Designing a nanobody against a Shewanella zinc-binding protein

This site on a zinc-binding protein from Shewanella poses a familiar chemical problem. It mixes aliphatic side chains with polar groups, on helices and neighbouring loops, so a binder must fit the nonpolar surface while compensating any polar atom that it takes away from water. The structures and binding outcomes here were all computed, and none was measured.

Target sequence: MNQIINNGDLPLVYSCSGSSNVAQLANSLAIELNALGIAEMSCISGVGGNVRPLVKLAKSGRPIIAIDGCPLSCSASCLNQHNIKATHHFELTNTMNLQKRQYNQCSQTDLQSALAMIISKISD

Starting nanobody: EVQLVESGGGLVQAGGSLGLSCSASGLSVYIHPMGWYRQAPGKQREFVARIKVSGKTTYADTVKGRFTISRDNAKNTVYLQMNSLKPEDTAVYYCSSKLGRHPPYWGQGTLVTVSS

Predicted structure:
Amino acid sequence: MNQIINNGDLPLVYSCSGSSNVAQLANSLAIELNALGIAEMSCISGVGGNVRPLVKLAKSGRPIIAIDGCPLSCSASCLNQHNIKATHHFELTNTMNLQKRQYNQCSQTDLQSALAMIISKISD
Amino acid sequence: EVQLVESGGGLVQAGGSLGLSCSASGLSVYIHPMGWYRQAPGKQREFVARIKVSGKTTYADTVKGRFTISRDNAKNTVYLQMNSLKPEDTAVYYCSSKLGRHPPYWGQGTLVTVSS
Repeated sequence: MNQIINNGDLPLVYSCSGSSNVAQLANSLAIELNALGIAEMSCISGVGGNVRPLVKLAKSGRPIIAIDGCPLSCSASCLNQHNIKATHHFELTNTMNLQKRQYNQCSQTDLQSALAMIISKISD
Repeated sequence: EVQLVESGGGLVQAGGSLGLSCSASGLSVYIHPMGWYRQAPGKQREFVARIKVSGKTTYADTVKGRFTISRDNAKNTVYLQMNSLKPEDTAVYYCSSKLGRHPPYWGQGTLVTVSS
């Protein structure tokens, strides 16, 4: 996996994905945290699918941010299969009081509000 | 391209007040921590005040109780209200932001001169 191109001890970030608004927001948040240089996004599908280099990365001891759109918590579940607890776990329906809607998108305001909340929790 | 532009500097008598502004473009003051630093002639740049993404503020001991940092997210602007100014507050004041592994951003500075 060549996704770890940054030096230092940045946390890893994993997000669920799917068709709901909150799942799409979770993925967008991981992308933005990576672009801001706060975390390095890695592939939750590889962890869930037992892809050896991606599991090894998840077990590296780096801090982990897991972002899930709904209480099913698929990212956390993938990590838990490997006995990994995220350093920070955000479940967006609870944390942001968002309603889960299929085949819908969250607003740019929702994205900015969620980013501010996450950055405040992991940087303060 | 990120730009931080300070304004509001000038000449003020000791005991007076002055308000500084920092207009940001290319970054959002809502999701980026913002700060003020100052550099007196012949001295090293020193921390003055910071406002974190959470809204929490911190101050250098030399300015606590006299200076107030704040932000206006709608105007994408950060402020430094300076009261009870002293001659030792004379410096070029810089707006700054640092987030993640990216290098810090700096404005070009605005000069504050406090006469006795």

Numbering is sequential along each chain and follows no antibody scheme. At the start, binder Y30 in CDR1 lay against target Q112 and A116, and binder I31 against L115 and A116. In CDR2, V53 met target A116 and I119, while S54 hydrogen-bonded to target D124. In CDR3, L99 rested on target L36, I38 and I119, and binder R101 and H102 hydrogen-bonded to the target backbone from A35 to G37. Every change below was made in the nanobody, and each variant was built from and compared with the incumbent, the best design up to that point.

The first variant, P33D+G100Y, had a much higher predicted affinity. Binder G100 had only grazed target L36, G37 and I38, whereas Y100 packed against target I38, I122 and S123. Position 33 made no steady contact as either residue. A ring covering aliphatic surface is the likely explanation, although the changes were not separated and the pose shifted: binder I31 gained target I119, V53 exchanged I119 for S120, and CDR3 lost hydrogen bonds to the target backbone. This variant became the incumbent.

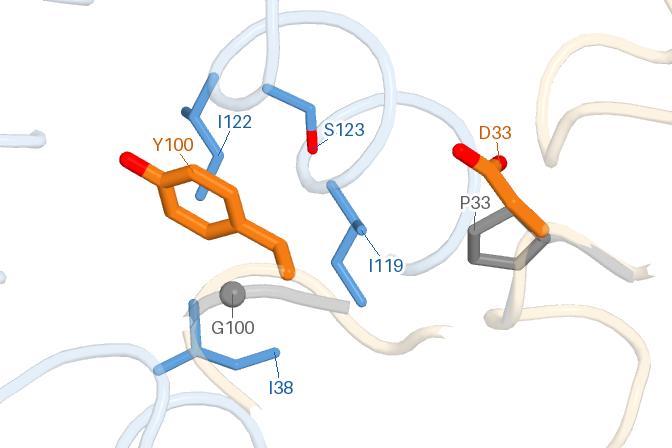
G100Y and P33D near target I38, I119, I122 and S123, with the old binder laid onto the new pose, old side chains in gray, new ones in orange and target residues in blue. Only one of the repeated predictions is pictured each time, with dashes for its possible hydrogen bonds; some don't hold up in repeat predictions, and the text doesn't count them.

Y30H+I31A was expected to be a much weaker binder. It could not be placed reliably on the target, so there were no new contacts to read. Binder Y30 had covered target Q112 and A116, and I31 had reached L36, L115, A116 and I119. A smaller, more polar ring and a lone methyl group probably left much of that surface bare.

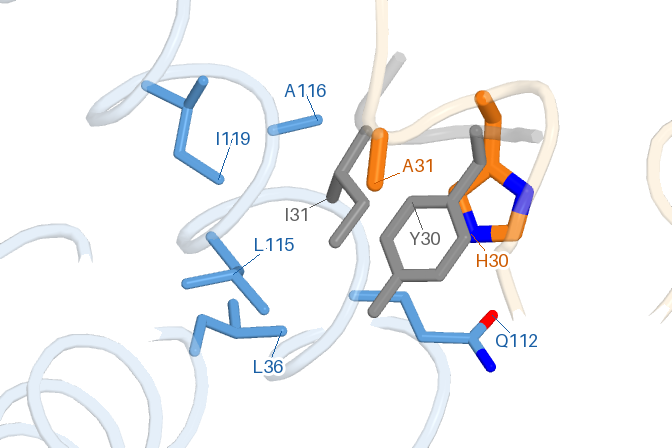
Y30H and I31A laid onto the incumbent's pose, with target L36, Q112, L115, A116 and I119.

With V53Y+R101K, predicted affinity was far lower, and no dependable pose emerged. Binder V53 had sat against target A116 and S120, where a tyrosine may be too bulky. Binder R101 had touched target L10 and hydrogen-bonded to the backbone of D9, a geometry that lysine might not reproduce. Either change could have been responsible.

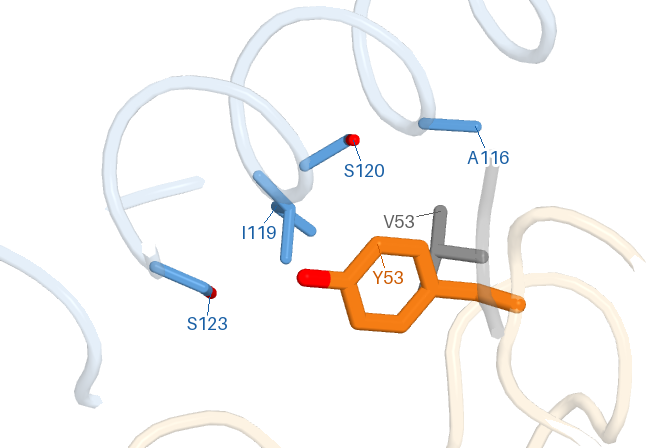
V53Y beside target A116, I119, S120 and S123.

Y30F+V53Y+Y105F gave a much lower predicted affinity and an uncertain placement. The phenylalanines removed hydroxyls from binder Y30, beside target Q112, and from Y105, which had hydrogen-bonded to target N2. The recurrence of V53Y suggested crowding against the helix, but that change was never tested alone.

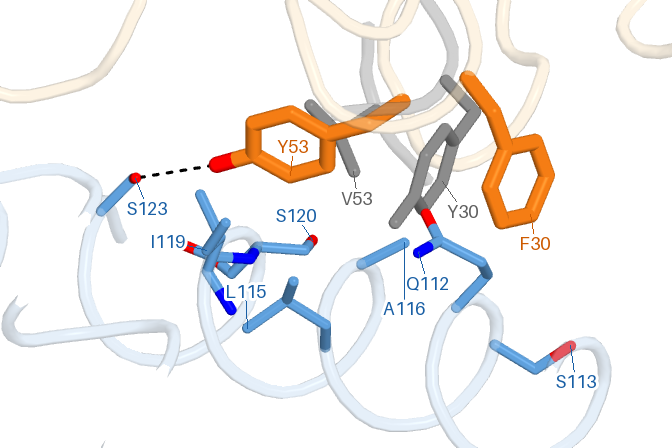
V53Y and Y30F along the target stretch from Q112 to S123.

The variant I31V+V53S+S54Q was expected to be a far weaker binder, and its pose was unresolved. Valine shortened the side chain lying on target L36, L115, A116 and I119, while serine put a hydroxyl where binder V53 had met A116. Both plausibly weakened the nonpolar fit. Binder S54 had only brushed target S120, so the effect of glutamine was hard to judge.

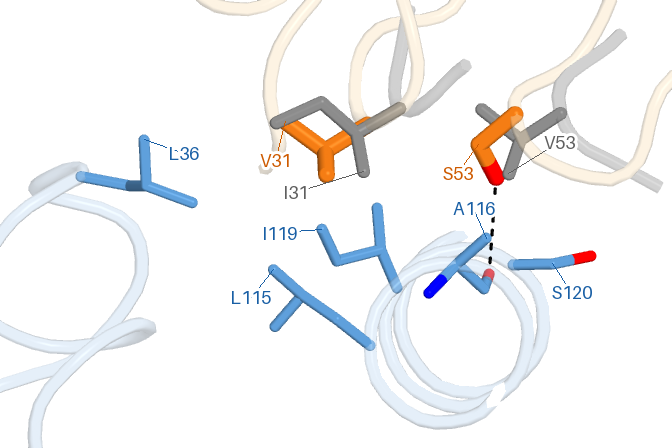
I31V and V53S with target L36, L115, A116, I119 and S120.

For S28E+K98Q+P103R, predicted affinity was higher. Binder positions 28, in CDR1, and 98, in CDR3, had no steady target contact before or after. Binder P103 had leaned on target Q3, and the arginine found no lasting partner. The contacts did not explain the gain, though altered charge or loop flexibility may have contributed. All three changes were carried forward in the new incumbent.

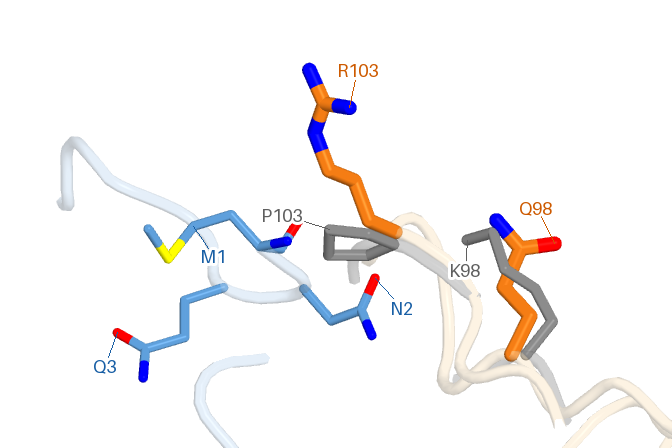
P103R and K98Q with target M1, N2 and Q3.

Y100W+H102Y was expected to be a much weaker binder and had no trustworthy pose. Binder Y100 had fitted against target I38, I122 and S123, while H102 had touched target G37 and hydrogen-bonded to its backbone. Both replacements were larger aromatics, which may have crowded CDR3 or disrupted the imidazole's hydrogen bond.

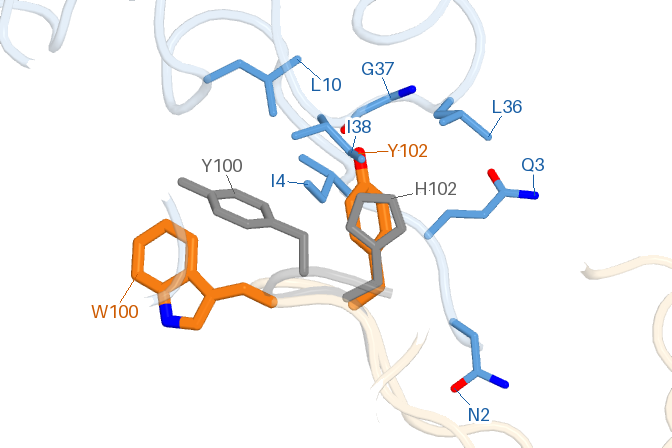
Y100W and H102Y laid onto the incumbent's pose, with target residues including L36, G37 and I38.

Y100R+Y105R lowered predicted affinity sharply. Binder R100 still touched target I122 and hydrogen-bonded to its backbone, but gave up the tyrosine's contacts with I38 and S123. Binder Y105 had no steady contact in this incumbent, and R105 only skimmed target M1 and N2. The pose shifted, bringing binder R101 to target I5 and L10 and moving the H102 hydrogen bond from target G37 to L36. The new polar contacts apparently could not make up for the ring.

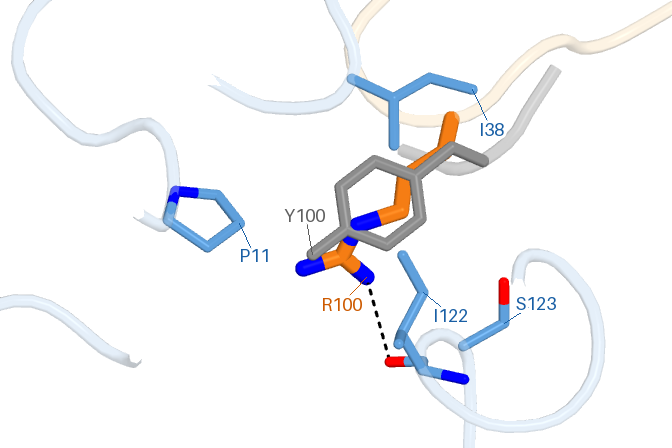
Y100R among target P11, I38, I122 and S123.

Y100R+P104F also had a far lower predicted affinity, this time without a settled pose. A flexible, charged side chain again replaced the ring next to target I38 and I122. Binder P104 had scarcely reached target N2, but losing the proline may have further disturbed the shape of CDR3.

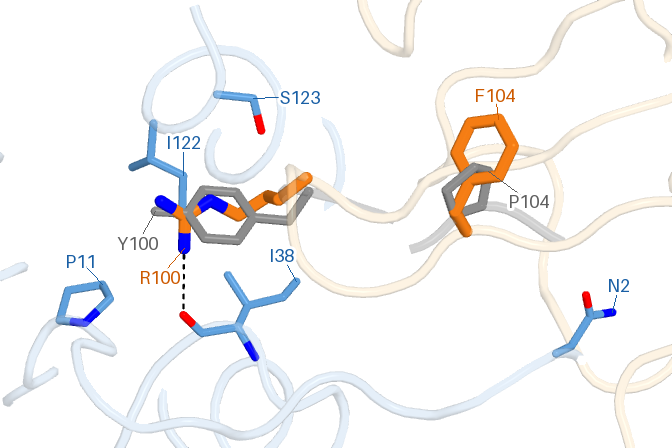
Y100R and P104F with target N2, P11, I38, I122 and S123.

The pair Y100K+R103P was expected to make a much weaker binder. Binder K100 hydrogen-bonded to the backbone of target I122 and lay against S123, but left I38. The restored proline only grazed target Q3, where arginine had made no steady contact. As the pose shifted, binder H102 left target G37 for the backbone of L36. The resemblance to R100 suggested that a cation suits this isoleucine patch poorly.

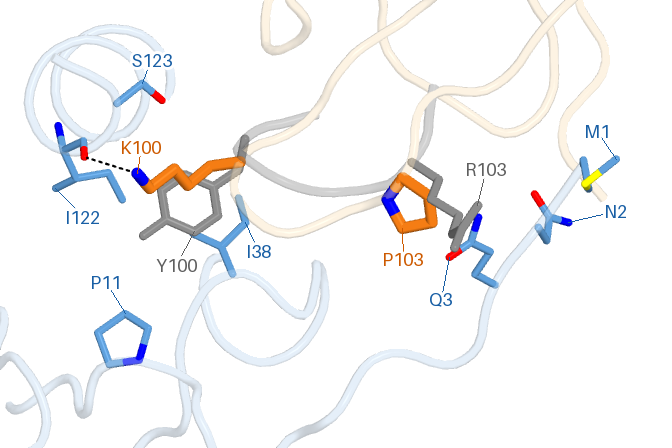
Y100K and R103P with target residues including Q3, I38, I122 and S123.

With I31F+R103K+Y105F, predicted affinity was lower. Binder F31 kept the isoleucine's contacts with target L115, A116 and I119, but exchanged L36 for the polar Q112. Positions 103 and 105 had no steady contact before or after. The loss therefore probably arose at position 31, where a flat ring may fit less well than a branched aliphatic chain.

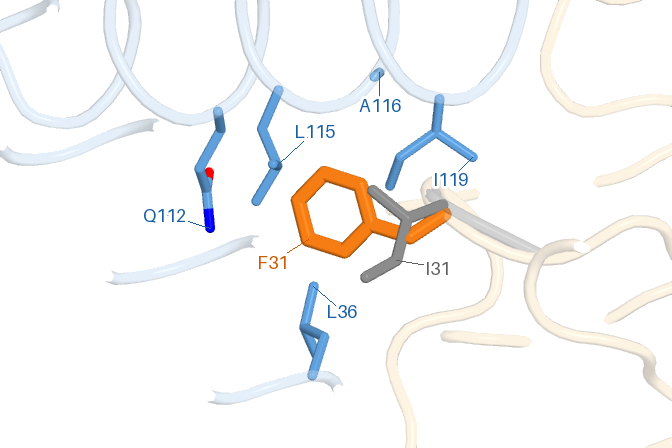
I31F beside target L36, Q112, L115, A116 and I119.

Y30R+Y105V was expected to be a far weaker binder, and no reliable complex was obtained. Since binder Y105 had no steady partner, suspicion fell on Y30R, which replaced a ring lying over target Q112 and A116 with a mobile, charged chain. An indirect effect of valine on CDR3 remained possible.

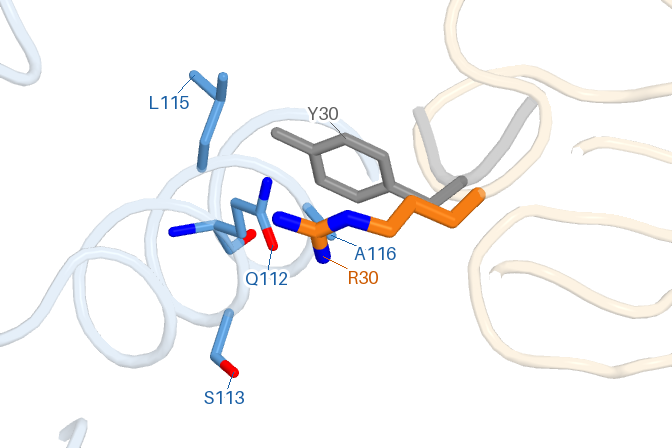
Y30R near target Q112, S113, L115 and A116.

Y30F+I31V+Y100P brought a much lower predicted affinity and left the placement in doubt. The CDR1 changes trimmed side chains on the target helix around A116. Proline removed the ring that had covered target I38, I122 and S123, and also restricted the backbone. It was the most drastic change chemically, but its share of the loss could not be isolated.

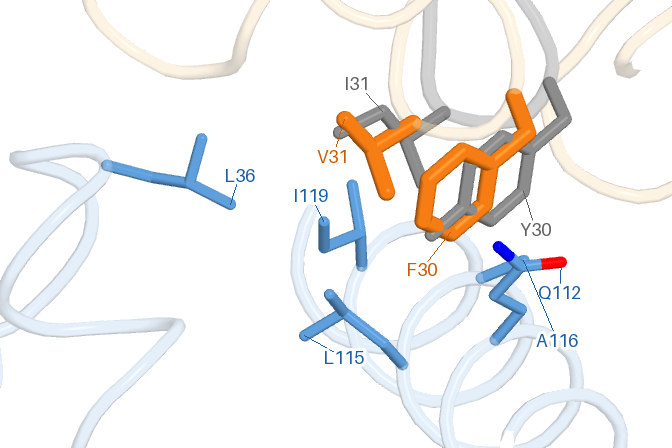
I31V and Y30F with target L36, Q112, L115, A116 and I119.

For L99S+Y100F, predicted affinity was far lower, with no convincing pose. Binder L99 had rested on target L36 and I38, which a short, polar serine would be unlikely to cover. At position 100 only the hydroxyl was removed. This variant alone could not tell the two effects apart.

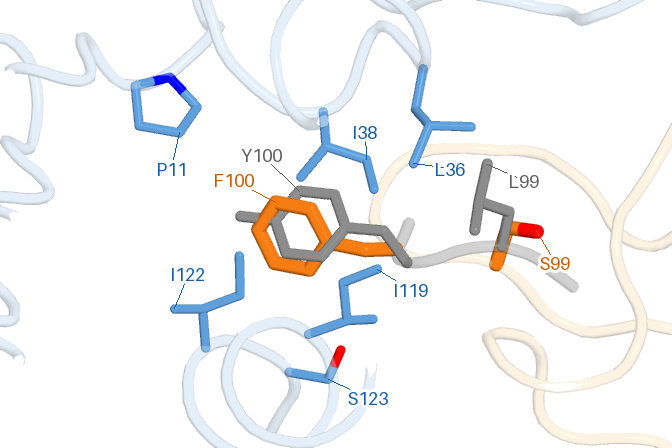
L99S and Y100F with target P11, L36, I38, I119, I122 and S123.

Q98R+Y100F left predicted affinity essentially unchanged, and the incumbent was kept. Binder F100 met target I38, I122 and S123 just as tyrosine had, and position 98 still made no steady contact. The ring thus seemed to matter more than its hydroxyl, which pointed to L99S as the main problem in the preceding variant.

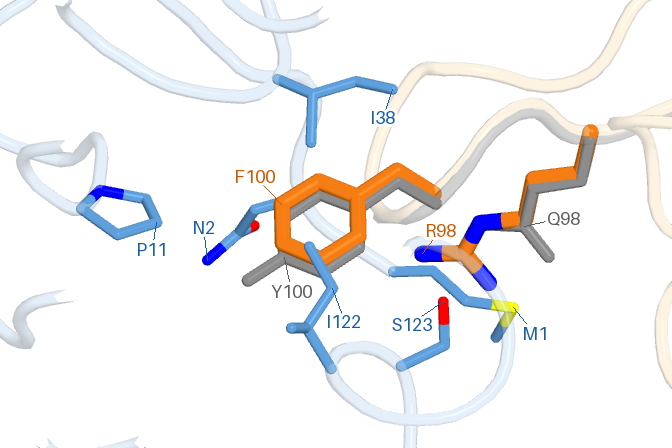
Y100F and Q98R with target M1, N2, P11, I38, I122 and S123.

L99Q+R103Q+P104A was expected to be a much weaker binder. Binder Q99 kept target I38 but lost L36. Binder Q103 made only glancing contact with target N2, Q3 and I5, and A104, like the proline, just brushed N2. A new hydrogen bond from binder H102 to the backbone of target L36 did not compensate. As with serine, a polar residue at position 99 probably matched the aliphatic surface poorly, although the other changes may have added to the loss.

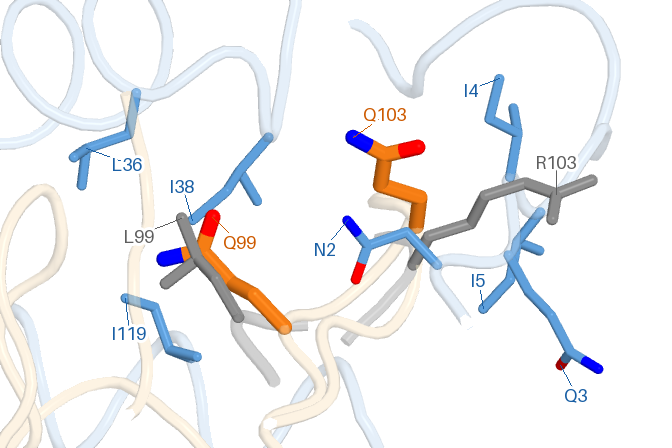
L99Q and R103Q with target residues including N2, Q3, L36 and I38.

The best design overall was the sixth variant, which carried S28E+P33D+K98Q+G100Y+P103R relative to the start. Its predicted affinity was much higher than that of the starting nanobody, and its interface was modelled with moderate confidence.

Final nanobody: EVQLVESGGGLVQAGGSLGLSCSASGLEVYIHDMGWYRQAPGKQREFVARIKVSGKTTYADTVKGRFTISRDNAKNTVYLQMNSLKPEDTAVYYCSSQLYRHRPYWGQGTLVTVSS

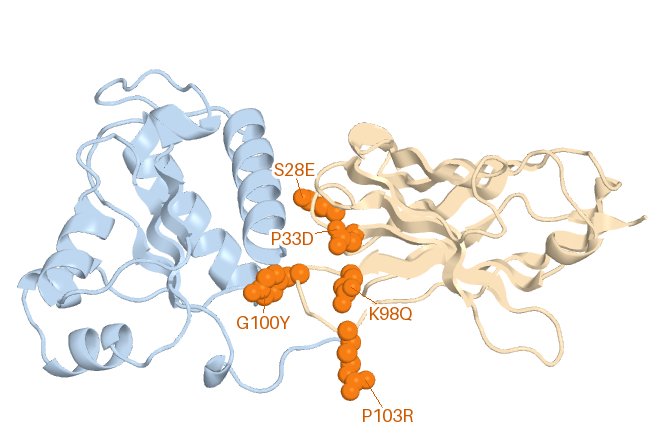
The whole final complex, with the target in pale blue, the binder in pale orange and side chains that differ from the start as orange spheres.

The predictions favored a binder that covered the target's aliphatic surface with closely fitting, largely nonpolar side chains. In CDR3, that meant tyrosine or phenylalanine at position 100 against target I38, I122 and S123, leucine at 99 against target L36 and I38, and histidine at 102 bonding to the backbone of target G37. In CDR1 and CDR2, it meant tyrosine at 30 over target Q112 and A116, isoleucine at 31 bridging target L36 and the helix from L115 to I119, and a compact valine at 53 beside target A116 and S120.

Because the changes came in groups, the warnings for single positions are inferences. The predictions disfavored a cation, proline or tryptophan at binder position 100, a polar residue at 99, histidine or arginine at 30, a smaller or aromatic residue at 31, and tyrosine or serine at 53. They favored keeping the nonpolar packing intact, even when giving it up brought new hydrogen bonds to the target backbone.